Substitutions in a nanobody against a Salinispora arenicola anti-sigma factor antagonist

The target is the anti-sigma factor antagonist from Salinispora arenicola.

Target sequence: MGKRGDRFYIEVSERGRVVDVRATGEVDIATVGALRSVLWAAPADSVLRLDLTGVRVLSAAGVRALVAAHLRLRAGGGELVLVRPGPTVARVLRATGLHRVVRVVTDAPDPIADRALIAA

Starting nanobody, numbered sequentially rather than by an antibody scheme: QVQLVESGGGSVQAGGSLRLSCAASGYTDSILLMAWFRQAPGKGDERVAVIYPKYDLTNYADSVKGRFTISQDNAKNTVYLQMNSLKPEDTALYYCASISDDDFDPDNWNWGQGTQVTVSS

In silico complex, binder last:
């Protein structure tokens, strides 16, 4: 699953059992495949921290991908953590109730931004 | 395109139980999630329980956690709300709602008509 030009891209960093993922752009039916592939590739026992700072749109397809990832990680002893959703995404999380199911962190520093990472 | 019909409301004394049903019809394959809401007299709406039918994933408002259970019957396209240890403050119009994949809008729920629950002391 590749990126689609400048519209949407993903950065991944693994250290031990922690997987840091930063998604940028819009998560919709056309782009969710790339996100799903990254979420699926993480070991089921990992703590996956998905940074949503750069996500402008979270569609129903995106919500389903997050639910599936949450259930997979929970079953394997890991955890999905959503980091810094912007206002539009946060509204989707609250409206769907996902914020009561998946841990959401709003004040944490951006761990990928503290490293000299280059967008791929 | 999804129609929701609630049933099972009624009157019960405090400490009692009721089971609400919400039957979905129409284009139900596109349902992302279903929820139960309640509106007490003079108060705003409260979402008390949510279910993602495909995943059987649920969550609850703090006010009902441990007393209410949302569940489903896959074969009947029906969602239930089992309400135990009822209190007078649970008195409200209860209605189910859904959000679909097709025209996803988190502000645009598809609503049922509601069923009244009255809990007397």
């Amino acid at each position: 699953m590749g990126k689609r030009g400048d519209r949407f891209y993903i950065e991944v960093s693994e250290r031990g059992r922690v997987v840091d993922v930063r998604a940028t752009g819009e998560v919709d039916i056309a782009t969710v495949g790339a996100l799903r592939s990254v979420l699926w590739a993480a070991p089921a026992d990992s703590v996956l921290r998905l940074d949503l700072t750069g996500v402008r749109v979270l569609s129903a397809a995106g919500v389903r991908a997050l639910v599936a990832a949450h259930l997979r990680l929970r079953a394997g002893g890991g955890e999905l953590v959503l980091v810094r959703p912007g206002p539009t995404v946060a509204r989707v999380l609250r409206a769907t109730g996902l914020h009561r199911v998946v841990r959401v962190v709003t004040d944490a520093p951006d761990p990928i931004a503290d490293r000299a990472l280059i967008a791929a | 395109q999804v129609q929701l019909v609630e049933s099972g409301g009624g009157s019960v004394q405090a400490g009692g139980s009721l089971r609400l049903s919400c039957a979905a019809s129409g284009y139900t394959d596109s349902i992302l999630l279903m929820a139960w809401f309640r509106q007490a007299p003079g108060k705003g709406d409260e979402r008390v329980a949510v279910i993602y039918p495909k995943y059987d994933l649920t969550n609850y408002a703090d006010s009902v956690k441990g007393r209410f259970t949302i569940s489903q019957d896959n074969a009947k396209n029906t969602v239930y709300l089992q309400m135990n240890s009822l209190k007078p403050e649970d008195t409200a119009l209860y209605y189910c709602a859904s959000i679909s994949d097709d025209d996803f809008d988190p502000d645009n729920w598809n609503w049922g008509q509601g069923t009244q629950v009255t809990v007397s002391s």

All structures and binding effects described here are computed, and none has been measured.

The first variant, L33H/N59K, strongly underperforms the starting design in silico. In the starting binder, Leu33 of CDR1 rests against target Thr96, while Asn59 of CDR2 hydrogen-bonds to the backbone of target Gly97 and lies against Arg100 and Val101. The variant cannot be placed reliably on the target, so its contacts are unknown. Lysine may be repelled by target Arg100, and histidine may be a poor replacement for a nonpolar contact, but the two effects cannot be separated. The starting design remains the current lead.

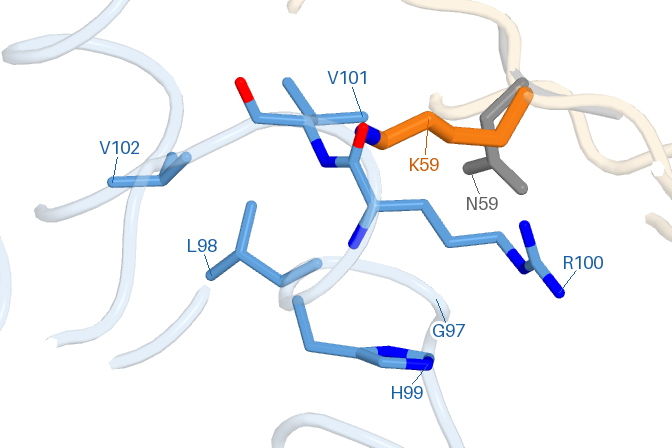
N59K is overlaid on the earlier pose near target Gly97, Arg100 and Val101, with the old side chain in gray, the new one in orange and target residues in blue. Each close-up shows one of several predicted models, with close polar atoms joined by dashes; the text follows the consensus of the predictions, so the two can differ.

With M34V/Y52F/K54E, predicted binding is greatly improved. In CDR2, binder Lys54 sits close to the like charge of target Arg64, whereas Glu54 forms a salt bridge with it. Binder Tyr52 contacts target Val63 and Val67 and hydrogen-bonds to Thr96, while Phe52 lacks the hydroxyl and packs against Val67 and Thr96. Position 34 in CDR1 makes no lasting contact with either side chain. Elsewhere, binder Leu32, Tyr55 and Asp102 gain contacts, while Asp62 and Asp107 lose salt bridges. The charge reversal and the less polar ring are both plausible causes, though this variant isolates neither. All three substitutions are carried forward.

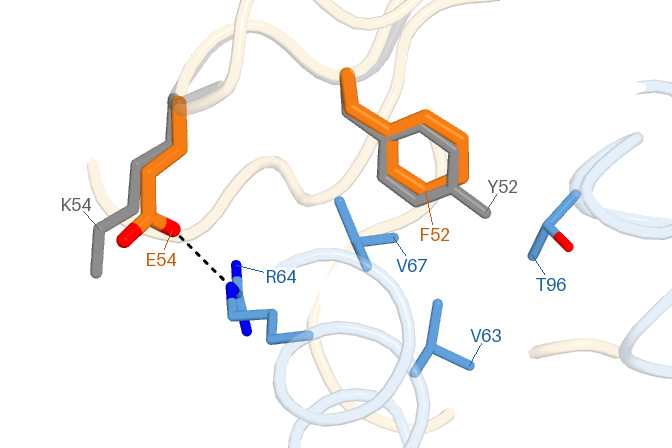
Y52F and K54E are shown with target Val63, Arg64, Val67 and Thr96.

Y55P/F104S/N108S is predicted to be very harmful. Binder Tyr55 in CDR2 spans target Arg64, Val67, Ala68 and Leu71 along a helix, and proline retains only Leu71. Binder Phe104 in CDR3 covers target Ser59, Ala60, Val92, Ala95 and Thr96, whereas serine merely grazes Ser59. Binder position 108 has no stable contact before or after. The nanobody shifts, and its Glu54 loses the salt bridge to target Arg64. The loss of aromatic surface probably explains the result, and the variant is discarded.

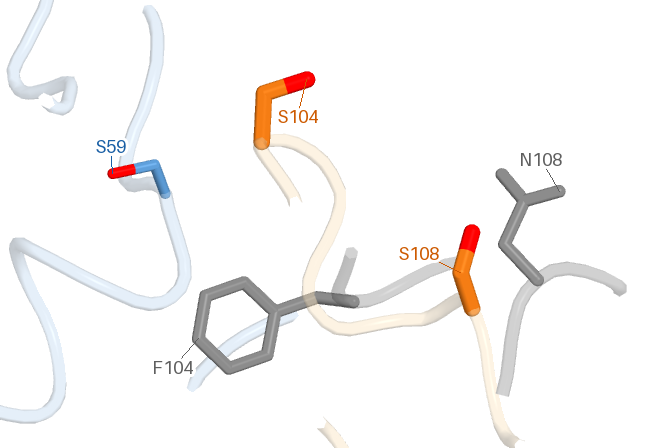
F104S and N108S are shown with target Ser59.

The single substitution L57Y sharply reduces predicted binding. Binder Leu57 in CDR2 fits against target Val67, His70 and Val101. Tyrosine keeps the latter two, reaches Leu71 and adds a hydrogen bond to His70, but it leaves Val67. The contacts alone do not explain so large a penalty, although a compact aliphatic side chain may fit beside Val67 better than a long ring. Leu57 is retained.

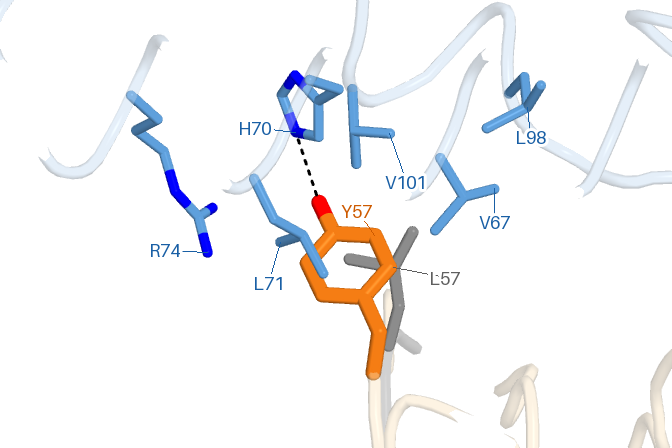
L57Y is shown among target Val67, His70, Leu71 and Val101.

F52Y/I99F/F104I underperforms the current lead in silico by a wide margin. Binder Tyr52 regains a hydrogen bond to the backbone of target Thr96. In CDR3, Ile99 only brushes target Ala95, and Phe99 reaches Ala60 and Thr96, but Ile104 holds none of the contacts made by Phe104. The pose moves, bringing binder Lys65 near the like charge of target Arg100. A new ring at position 99 apparently cannot offset the other changes, and none of the three is kept.

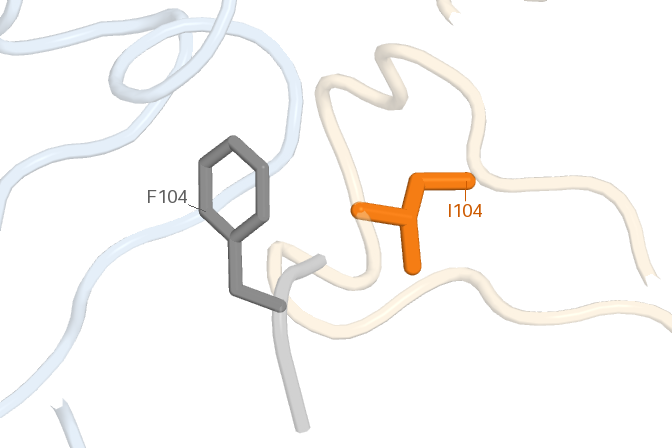
F104I is shown with no target residue close enough to be drawn.

Predicted binding is reduced by V50P. At this CDR2 position, both valine and proline make only marginal contact with target Thr96. The difference appears at binder Asn59, which loses its hydrogen bond to the target Gly97 backbone and its packing against Arg100. Proline restricts the backbone and lacks an amide hydrogen, so it may distort the segment that positions Asn59. The current lead keeps Val50.

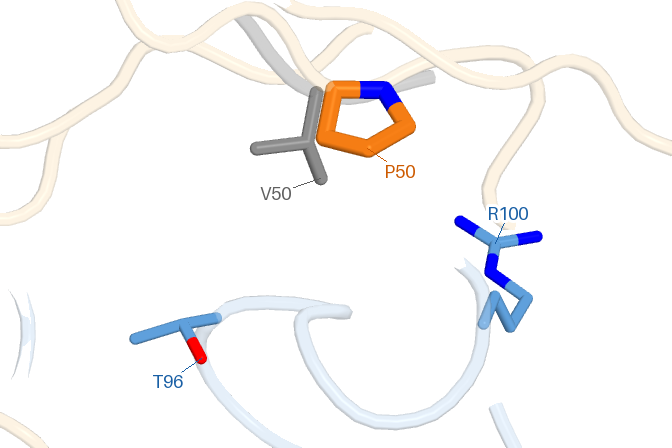
V50P is shown with target Thr96 and Arg100.

The D102E variant outperforms the current lead in silico. Binder Asp102 in CDR3 touches target Ser59 and hydrogen-bonds to the backbone of Ala60, whereas the longer glutamate has no persistent partner. Binder Asp107 recovers its salt bridge with target Arg91, while binder Leu32, Tyr55 and Phe104 give up some contact. CDR3 may settle more favorably, but the contacts do not clearly account for the gain. D102E is carried forward.

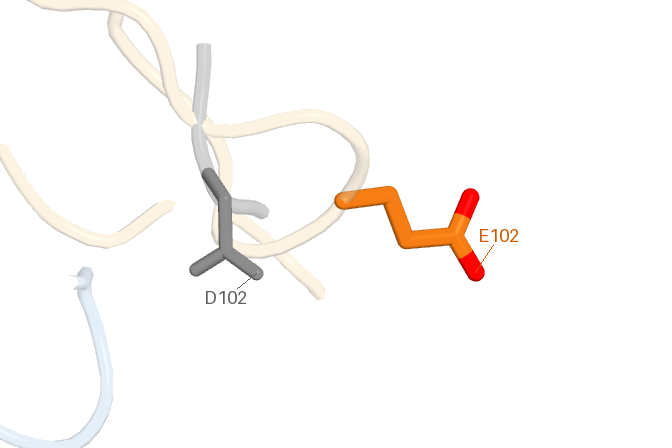
D102E is shown with no target residue within drawing distance.

Y55I/D101F greatly reduces predicted binding. In the current lead, Tyr55 lies along the target helix from Arg64 to Leu71, and Asp101 of CDR3 forms a salt bridge with target Arg64. No dependable binding orientation emerges for the variant. It removes both a broad ring and a negative charge from around the same arginine, and either loss could be responsible. Both substitutions are dropped.

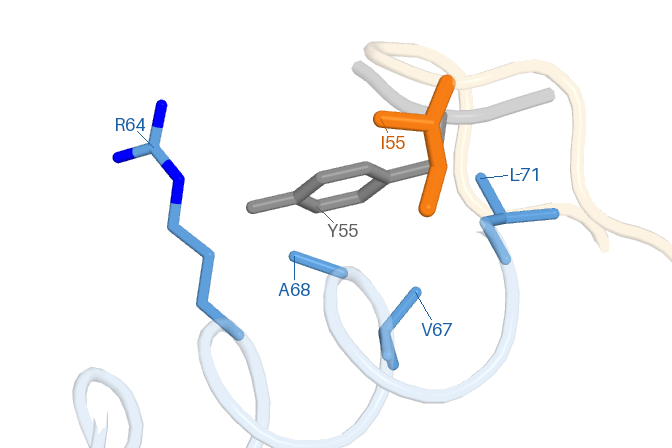
Y55I is shown with target Arg64, Val67, Ala68 and Leu71.

The pair L33F/F52W is predicted to be severely harmful. Binder Leu33 contacts target Thr96, and binder Phe52 now sits among target Val63, Val67, Thr96 and Leu98. The variant's placement is too uncertain to assign new contacts. Both substitutions add bulk beside Thr96, so crowding is a reasonable inference, though it cannot be pinned on either one. The current lead stands.

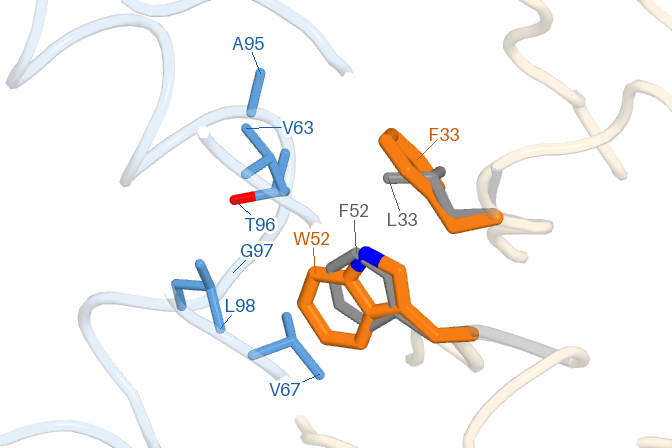
L33F and F52W are overlaid on the earlier pose near target Val63, Val67, Thr96 and Leu98.

F52Y on its own strongly underperforms in silico. Of the target residues that Phe52 packs against, tyrosine keeps only Val67, and it adds a hydrogen bond to the Thr96 backbone. Binder Asn59 loses its hydrogen bonds to that same backbone and to target Arg100, although binder Ile31, Leu32 and Tyr55 gain contacts. The hydroxyl may pull the ring out of a largely nonpolar site and compete with Asn59. This reversal suggests that Y52F contributes to the predicted gain of M34V/Y52F/K54E, and Phe52 stays.

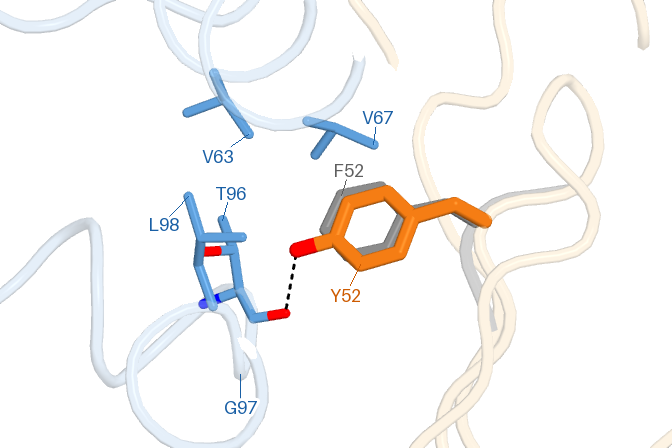
F52Y is shown among target Val63, Val67, Thr96 and Leu98.

With L32E/L57F, predicted binding is much reduced. Binder Leu32 in CDR1 lies against target Ala60 and Arg64, and binder Leu57 against target Val67 and His70. The variant adopts no well-defined position on the target. Glutamate might pair with Arg64, but it would also put a charge where leucine supplies nonpolar packing. A poorly fitting ring at position 57 would agree with L57Y, though it is not isolated here. Both leucines are retained.

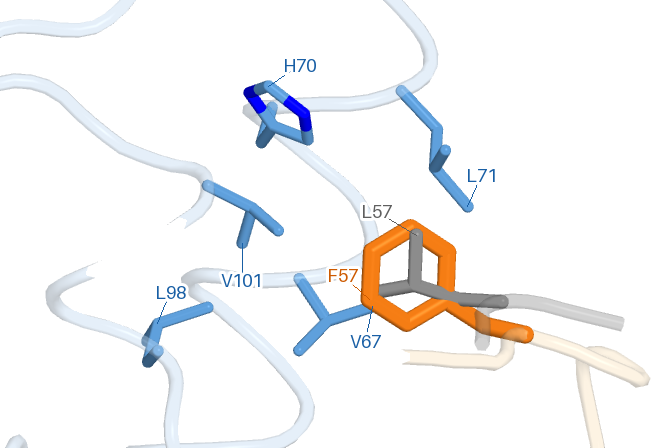
L57F is shown with target Val67, His70, Leu71 and Val101.

I31V leaves predicted binding essentially unchanged. Binder Ile31 in CDR1 only skims target Arg64, while Val31 hydrogen-bonds to it through the binder backbone, and binder Asp101 gains contact with target Ala60. A backbone bond requires no particular side chain, which may be why the smaller residue appears harmless. The substitution is not adopted.

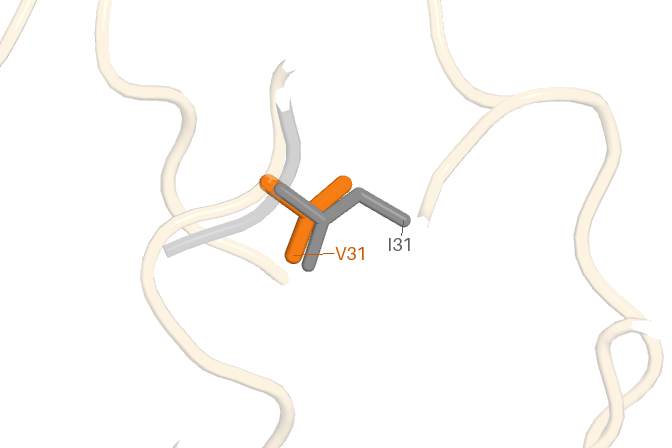
I31V is shown with no target residue near enough to appear.

I99L/S100T is predicted to be helpful. In CDR3, neither isoleucine nor leucine at position 99 holds a steady contact, and Thr100 lightly touches target Ala60 where serine has no stable partner. Other binder residues engage more closely: Ile31 forms a backbone hydrogen bond to target Arg64, Leu32 meets target Val63, and Asp101 meets target Ala60. The benefit may therefore come indirectly from loop shape, and neither substitution can be credited alone. Both enter the current lead.

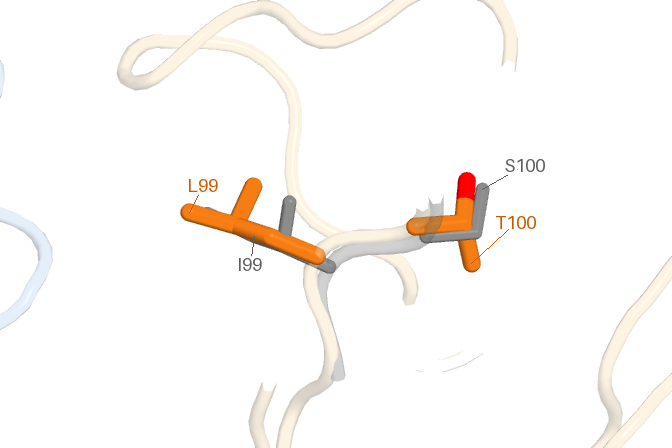
I99L and S100T are shown with no target residue close enough to be drawn.

F52L underperforms the current lead in silico. Where binder Phe52 packs against target Val63, Val67, Thr96 and Leu98, leucine makes only glancing contact with the first three. Binder Arg47 also loses a hydrogen bond to the target Ala95 backbone, and binder Tyr55 leaves target Ala68. Nonpolar character alone seems insufficient, probably because leucine underfills the site. Phe52 is kept.

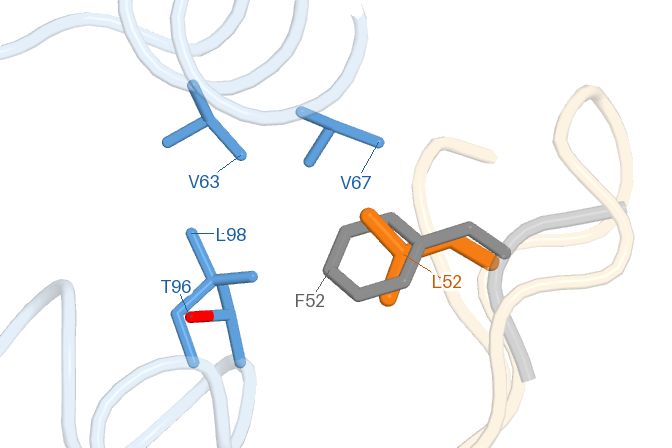
F52L is shown with target Val63, Val67, Thr96 and Leu98.

Predicted binding is reduced with D101L/F104L. Binder Leu101 touches target Arg64 but cannot reproduce the aspartate's salt bridge, and binder Leu104 keeps target Ser59 and Ala60 while losing Val92. Binder Ile31, Leu32 and Arg47 also lose contacts, despite gains at Tyr55 and Pro106. The missing charge, the shorter reach or both may be responsible, and the variant is discarded.

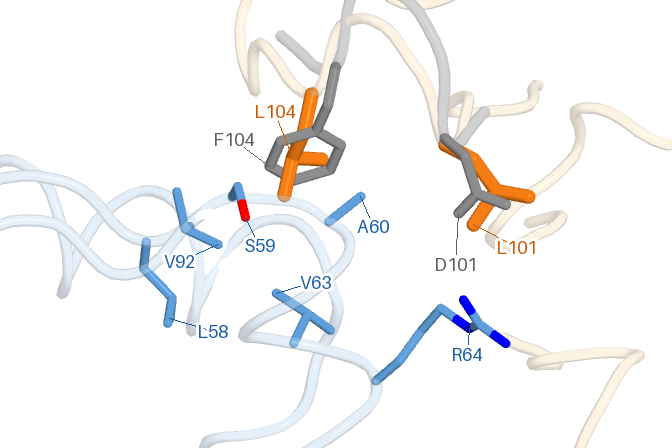
D101L and F104L are shown with target Ser59, Ala60, Arg64 and Val92.

The best design overall carries M34V/Y52F/K54E/I99L/S100T/D102E. It greatly outperforms the starting nanobody in silico, and its interface is predicted with confidence.

Final sequence: QVQLVESGGGSVQAGGSLRLSCAASGYTDSILLVAWFRQAPGKGDERVAVIFPEYDLTNYADSVKGRFTISQDNAKNTVYLQMNSLKPEDTALYYCASLTDEDFDPDNWNWGQGTQVTVSS

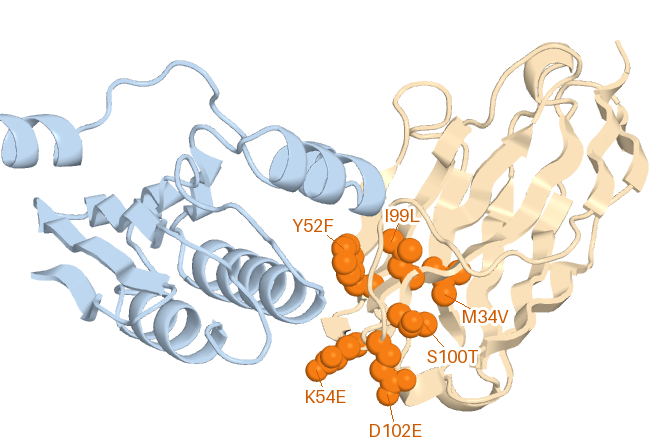
The whole final complex is shown with the target in pale blue, the binder in pale orange and the side chains that differ from the start as orange spheres.

The predictions favor a binder that covers the target's nonpolar helical surface with closely sized side chains and places negative charge beside target Arg64. The clearest preferences are in CDR2. Position 52 favors phenylalanine over both tyrosine and leucine for the site formed by target Val63, Val67, Thr96 and Leu98, and position 57 favors leucine over an aromatic ring beside target Val67 and His70. Binder Glu54 and Asp101 supply the negative charges, Tyr55 and Phe104 provide broad aromatic surfaces, and Leu32 and Leu33 add nonpolar packing, although these positions are tested only in combined substitutions. Binder Asn59 and framework Arg47 hydrogen-bond to the target backbone from Arg94 to Gly97, and binder Asp107 pairs with target Arg91.

The predictions disfavor proline at binder position 50 and, less certainly, lysine facing the target's arginines, extra bulk beside target Thr96 and removal of the rings at binder positions 55 and 104. An added hydrogen bond at position 52 or 57 does not appear to repay disturbed packing. Conservative changes at CDR3 positions 99, 100 and 102 can improve predicted binding even though the new side chains hardly meet the target.